User: How can a binder grip a surface where negatively charged glutamates lie right beside hydrophobic side chains? The target is a bacterial ABM domain-containing protein, and the binder is an 81-residue helical minibinder.

Target sequence: MILRLWRTRIVLARESEYQRFANERSLPMFRSQSGFLGLYFSGSGEERVVVTVWTSGSAAEALEVSPTYLSTVAAIQEQGFLRPPQSVEVLEIQGTTFPT

Starting binder: GDLVKELKREFRRILEEAKKGNIDPKEFFDFLKFLLKAAKKAGSPKRKRRIARIFRSAKKVLRKHFSQEVVVEILKELAKQ

Computed backbone of the complex, before any changes:
Amino acid sequence: MILRLWRTRIVLARESEYQRFANERSLPMFRSQSGFLGLYFSGSGEERVVVTVWTSGSAAEALEVSPTYLSTVAAIQEQGFLRPPQSVEVLEIQGTTFPT
Amino acid sequence: GDLVKELKREFRRILEEAKKGNIDPKEFFDFLKFLLKAAKKAGSPKRKRRIARIFRSAKKVLRKHFSQEVVVEILKELAKQ
Repeated sequence: MILRLWRTRIVLARESEYQRFANERSLPMFRSQSGFLGLYFSGSGEERVVVTVWTSGSAAEALEVSPTYLSTVAAIQEQGFLRPPQSVEVLEIQGTTFPT
Repeated sequence: GDLVKELKREFRRILEEAKKGNIDPKEFFDFLKFLLKAAKKAGSPKRKRRIARIFRSAKKVLRKHFSQEVVVEILKELAKQ
């Protein structure tokens, strides 16, 4: 399984707009992706991290060229509440602390 | 030869020109569009994955070197492909 971490800063005064976008636009987009397993919307202060879990590296990387992802990324950037830097990390899940 | 190696070489060229301020948005868009076409035509999941990684890296360079308005417009046009 693959863990994908998307990080950004936001204009903190507009946090509710970010969260609304995350719930109403980003979540449906992720649910539509093949190999998507789940996510966490997370953050502290101005920092936001969207953690997504995928069945494979191929599934996680296919997101990058997905038309719905590209449209969603364009839409969130157009809102104007994102602040640099942004980053993506793609990590292999090598173990868990939860019972399975 | 190896299409992925050629795409990596072209990406490195585009990155160097972007660092110098010598690349326009249309040239960058044409490269990203070509990457999407190459990913769509990839004959294996492994090749598609390698091309998608280049595409992600190129999007990062785009966001670093161009205005938000230009980046948004390019992403909107790519989504139509």

Advisor: It has to cover the nonpolar surface while leaving the charges with partners or water. At the start, binder Leu36 and Phe55 cover target Val65 and Leu70, while binder arginines and lysines pair with target Glu61, Glu64 and Glu78. All structures and changes in binding here are computed, not measured.

User: The starting binder is the current lead. What happens with isoleucine in place of Leu36 and phenylalanine in place of Leu78?

Advisor: The pair is predicted to weaken binding greatly. Leu36, on helix 2, originally rests against target Val65 and Leu70, and Leu78, on helix 4, grazes Leu70. Both replacements are hydrophobic, so shape may be the problem, but the mutant has no reliable bound structure to show it.

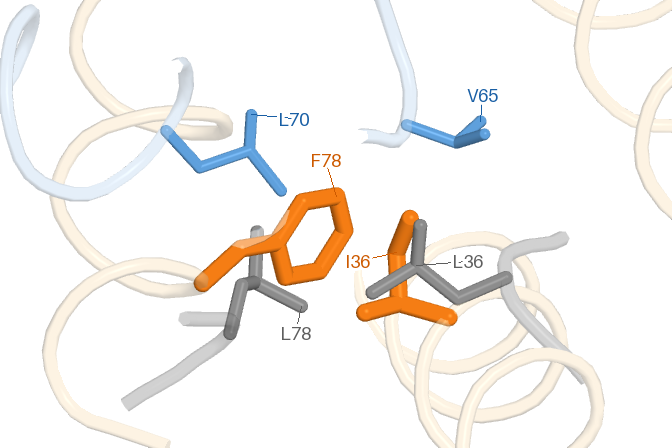
Isoleucine in place of Leu36 and phenylalanine in place of Leu78 near target Val65 and Leu70, with old side chains gray, new ones orange and target residues blue. The close-ups each come from a single predicted structure, whose polar contacts are dashed; the discussion ignores those that don't recur across predictions.

User: What about alanine in place of Phe55 and tyrosine in place of Gln68?

Advisor: This trial is predicted to be severely damaging. On helix 3, Phe55 covers target Glu64, Val65 and Leu70, whereas alanine hardly reaches Val65. On helix 4, Tyr68 trades a hydrogen bond to the backbone of target Gln77 for contact with Pro84 and Gln86. The binder shifts, and its Arg53 and Arg56 lose salt bridges. Removing the phenyl ring plausibly leaves a hollow, though either mutation could be responsible.

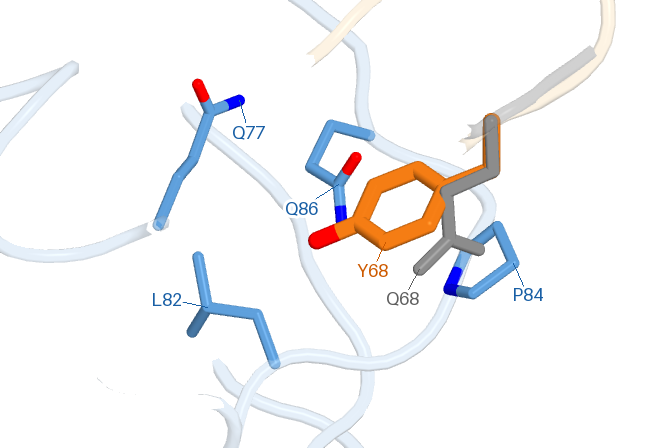
Tyrosine in place of Gln68 near target Gln77, Leu82, Pro84 and Gln86, with the old binder overlaid on the new pose.

User: And glutamate in place of Pro45?

Advisor: It is predicted to be tolerated, without gain, so the current lead stays. Either residue at this helix 3 position only brushes target Ser58, which suggests little is at stake.

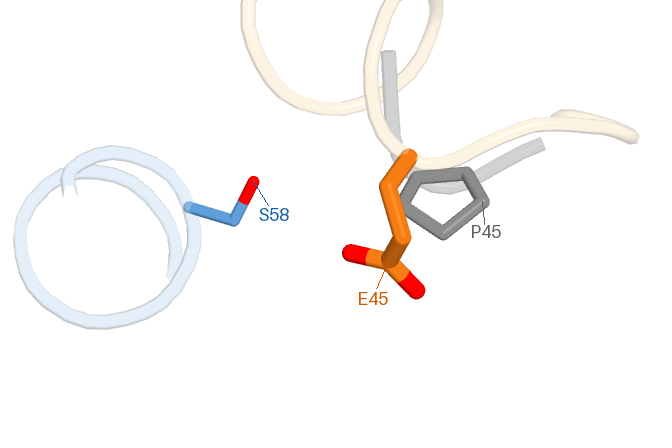
Glutamate in place of Pro45 near target Ser58.

User: How do methionine in place of Leu75 and histidine in place of Ala79 fare?

Advisor: They are predicted to weaken binding sharply. On helix 4 of the current lead, Leu75 sits against target Val73 and Ala74, and Ala79 against Leu70 and Ser71. Longer or bulkier side chains might hold the helices apart, but the mutant cannot be placed confidently on the target.

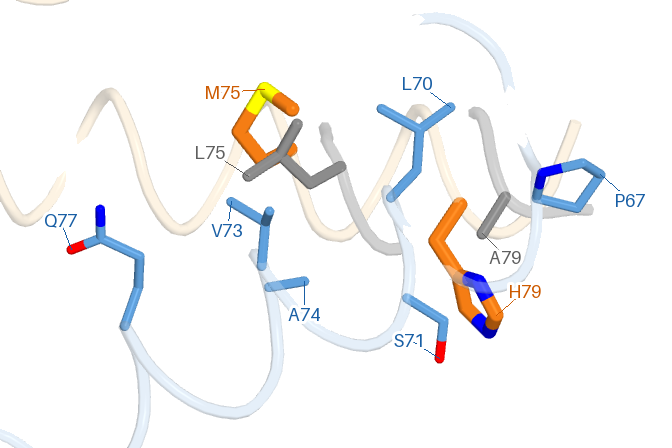
Methionine in place of Leu75 and histidine in place of Ala79 near target Leu70, Ser71, Val73 and Ala74.

User: What does threonine in place of Arg56 do?

Advisor: This mutation is predicted to be damaging. Arg56 reaches from helix 3 to form salt bridges with target Glu61 and Glu64, and also lies against Val88. Threonine keeps only the packing against Glu64, so the cost probably reflects lost charge and reach.

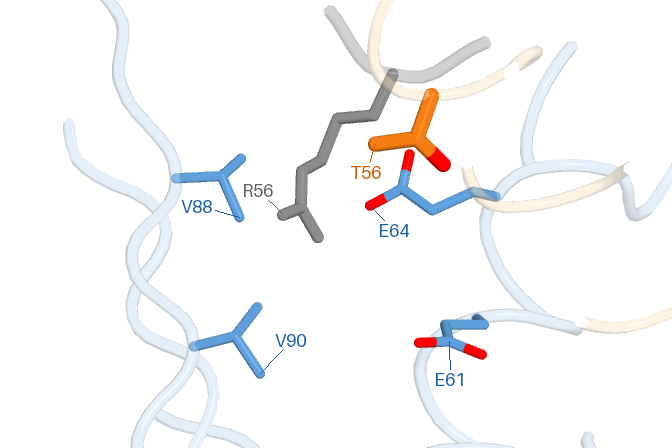
Threonine in place of Arg56 near target Glu61, Glu64, Val88 and Val90.

User: And threonine in place of Val72?

Advisor: It is predicted to strengthen binding, and this design becomes the current lead. Val72, on helix 4, touches target Gln77 and Glu78. The similarly sized threonine touches Ala74 and Glu78 and hydrogen bonds to Gln77, which also gains a bond from binder Arg63. These additions may outweigh losses elsewhere, including the salt bridge from binder Arg56 to target Glu64 and binder Gln68's bond to the target backbone.

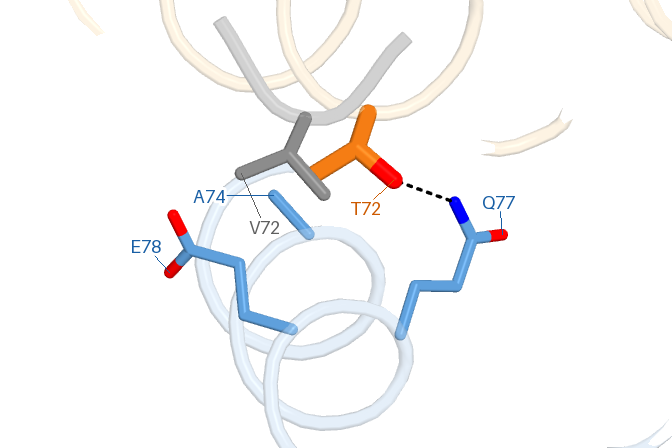
Threonine in place of Val72 near target Ala74, Gln77 and Glu78.

User: What comes of arginine in place of Lys8 and alanine in place of Lys48?

Advisor: Binding is predicted to stay about the same, and neither is kept. Position 8, on helix 1, has no lasting contact with the target either way. On helix 3, alanine gives up only Lys48's faint touch on target Val65.

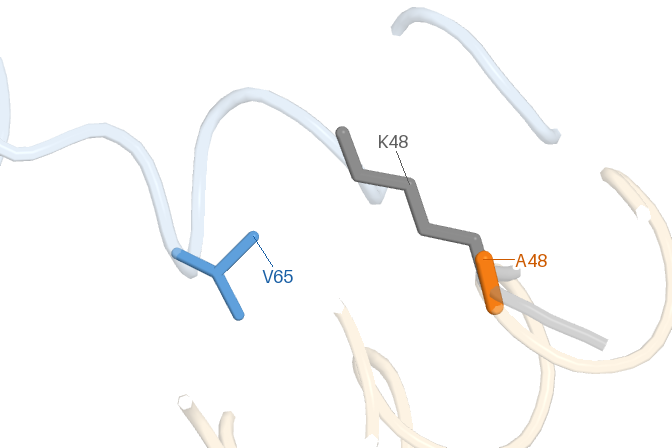
Alanine in place of Lys48 near target Val65.

User: What about isoleucine in place of Arg63 and asparagine in place of Gln68?

Advisor: The pair is predicted to be tolerated, leaving the current lead unchanged. Ile63, on helix 3, cannot make arginine's hydrogen bond to target Gln77, and binder Thr72 loses its bond too. Asn68, however, bonds to both the backbone and side chain of Gln77, so gains and losses may cancel.

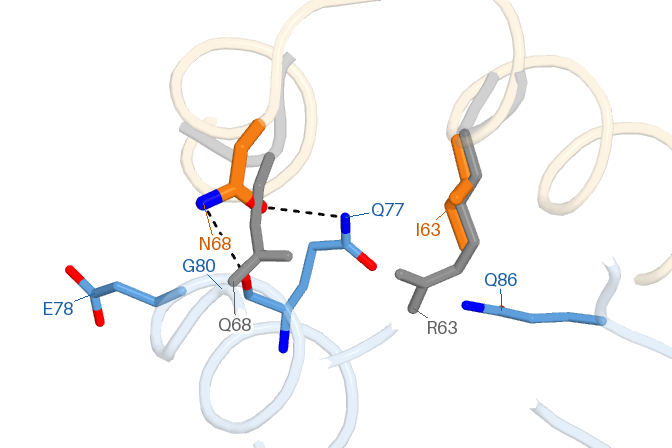
Isoleucine in place of Arg63 and asparagine in place of Gln68 near target Gln77, Glu78 and Gln86, with the old binder overlaid on the new pose.

User: And serine in place of Arg49 with arginine in place of Lys59?

Advisor: This trial is predicted to be neutral, so both helix 3 mutations are dropped. Arg49 lies along target Gly57, Ser58 and Glu61, while serine reaches only Ser58. Arg59 loses lysine's hydrogen bond to the backbone of target Glu64 but preserves the salt bridge, which may be enough.

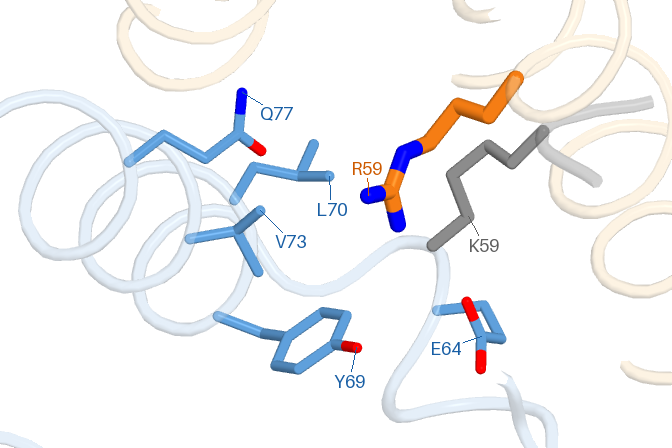
Arginine in place of Lys59 near target Glu64, Tyr69 and Leu70.

User: What happens with isoleucine in place of Arg63 and valine in place of Thr72?

Advisor: Together they are predicted to be advantageous, and both enter the current lead. Each exchanges a hydrogen bond to target Gln77 for nonpolar packing against it. Binder Arg56 regains its salt bridge to target Glu64, and binder Gln68 its backbone bond. Since Val72 is restored, only Ile63 separates this design from the start, so the net gain points to isoleucine, perhaps because it covers the carbons of Gln77.

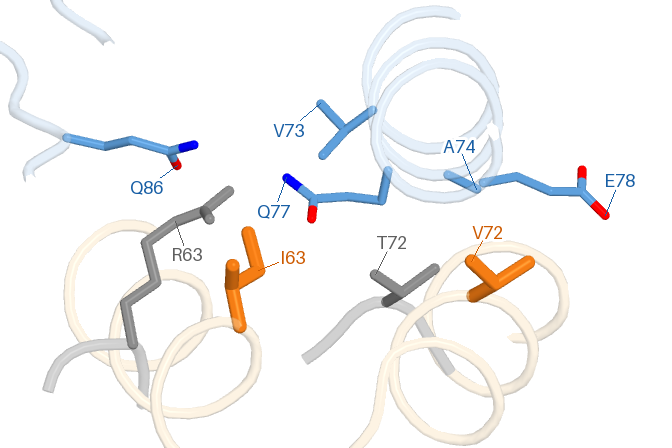
Isoleucine in place of Arg63 and valine in place of Thr72 near target Ala74, Gln77 and Glu78.

User: How about leucine in place of Lys48 and serine in place of Arg49?

Advisor: These are predicted to strengthen binding, and both are carried forward. Lys48 has no stable contact here, whereas leucine lightly touches target Ala62 and Val65. Ser49 keeps only target Glu61 among arginine's partners. Binder Ala39 now meets target Val65, although binder Arg53 loses its salt bridge to Glu61. Better nonpolar cover of Val65 may help, but neither mutation can be credited alone.

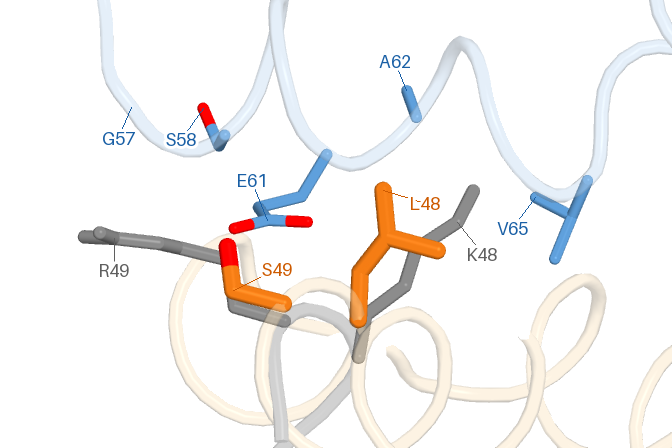
Leucine in place of Lys48 and serine in place of Arg49 near target Ser58, Glu61, Ala62 and Val65.

User: What does asparagine in place of Gln68 do by itself?

Advisor: It is predicted to leave binding much as it is, so glutamine stays. Gln68 hydrogen bonds to the backbone of target Gln77 and Glu78, while the shorter asparagine bonds to the backbone and side chain of Gln77. Either amide seems to serve.

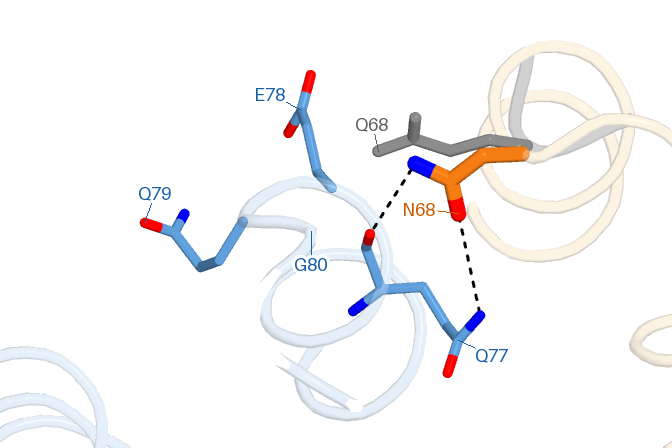
Asparagine in place of Gln68 near target Gln77, Glu78, Gln79 and Gly80.

User: And tyrosine in place of Leu36 with tryptophan in place of Arg56?

Advisor: The combination is predicted to be highly damaging. Tyr36 still meets target Val65 and Leu70, and Trp56 still meets Glu64 and Val88, but the salt bridges to Glu61 and Glu64 disappear. As with threonine at position 56, lost charge is a likely cause, though tyrosine's bulk may contribute.

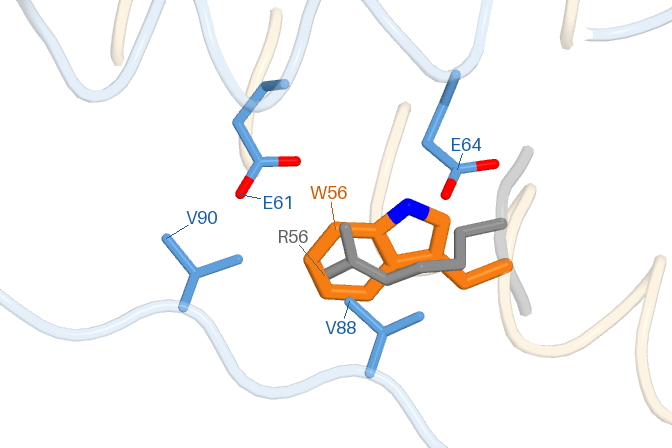
Tryptophan in place of Arg56 near target Glu61, Glu64, Val88 and Val90.

User: What about glutamine in place of Leu48 and serine in place of Ala79?

Advisor: They are predicted to be tolerated but bring no gain, and are not kept. Gln48 still brushes target Ala62 while losing Val65, suggesting that leucine is not essential here. Serine, nearly as small as alanine, retains the fit against target Leu70 and Ser71.

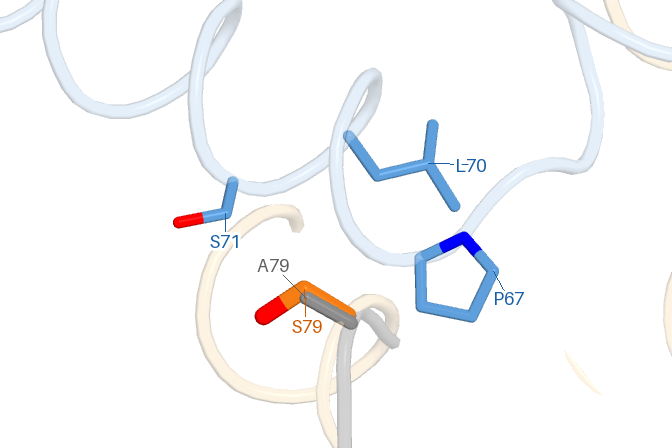
Serine in place of Ala79 near target Pro67, Leu70 and Ser71.

User: How do phenylalanine in place of Leu36 and glycine in place of Leu75 fare?

Advisor: This trial is predicted to weaken binding greatly. No dependable bound structure emerges, so explanations are tentative. Phenylalanine may crowd target Val65 and Leu70, while glycine removes the side chain covering target Val73 and Ala74 and may loosen helix 4.

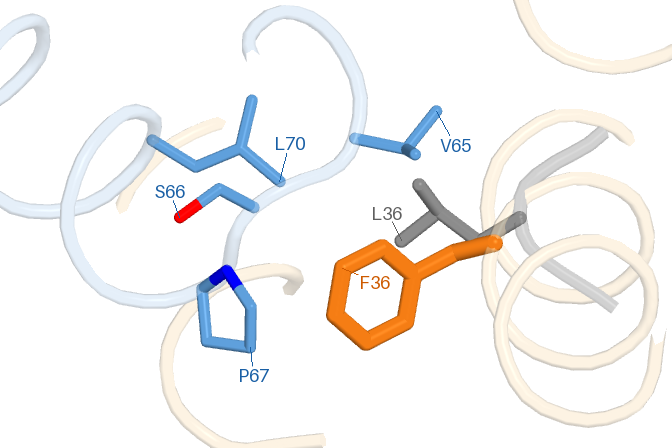
Phenylalanine in place of Leu36 near target Val65, Ser66, Pro67 and Leu70.

User: And histidine in place of Leu36 with valine in place of Ile63?

Advisor: These mutations are predicted to be very damaging. His36 touches target Val65 and hydrogen bonds to its backbone, but loses leucine's contact with Leu70. The shorter Val63 only skims target Gln77 and Gln86. The new bond apparently cannot repay the lost packing, though each mutation's share is unknown.

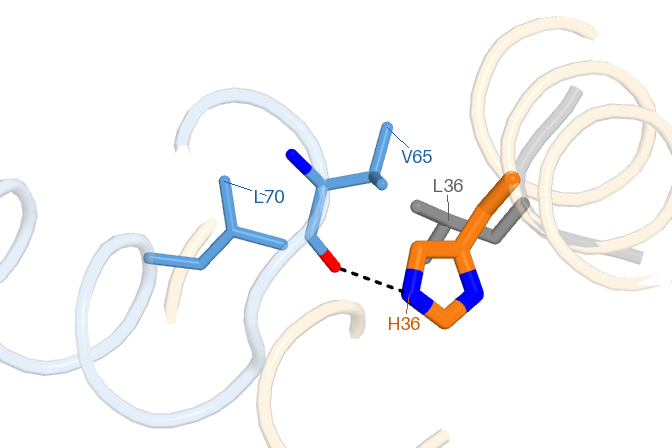
Histidine in place of Leu36 near target Val65 and Leu70.

User: Which design is best overall?

Advisor: It carries leucine in place of Lys48, serine in place of Arg49 and isoleucine in place of Arg63. Together these are predicted to strengthen binding greatly over the start, with a confidently modelled interface.

Final binder: GDLVKELKREFRRILEEAKKGNIDPKEFFDFLKFLLKAAKKAGSPKRLSRIARIFRSAKKVLIKHFSQEVVVEILKELAKQ

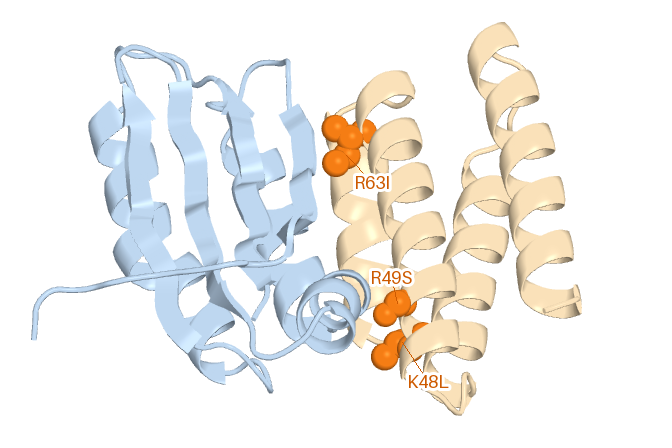
The final complex, with the target pale blue, the binder pale orange and side chains that differ from the start as orange spheres.

User: What does this target want from a binder?

Advisor: The predictions favor close hydrophobic packing: binder Leu36 and Phe55 over target Val65 and Leu70, binder Leu75 against target Val73 and Ala74, and a small alanine or serine at binder position 79. Around target Gln77, they favor binder Ile63 with Val72, plus an amide at position 68 to bond to the target backbone.

They also favor long, positive side chains facing the glutamates. The clearest case is binder Arg56, bridging target Glu61 and Glu64. Lysine or arginine at binder position 59 pairs with Glu64 too, and binder Lys76, never varied, pairs with target Glu78. Binder positions 45, 48 and 49 are more permissive.

The predictions argue against uncharged residues at binder position 56. They also discourage replacing Leu36 or Leu75, shrinking Phe55 and adding bulk at position 79, though those warnings rest on paired mutations whose separate effects are unknown.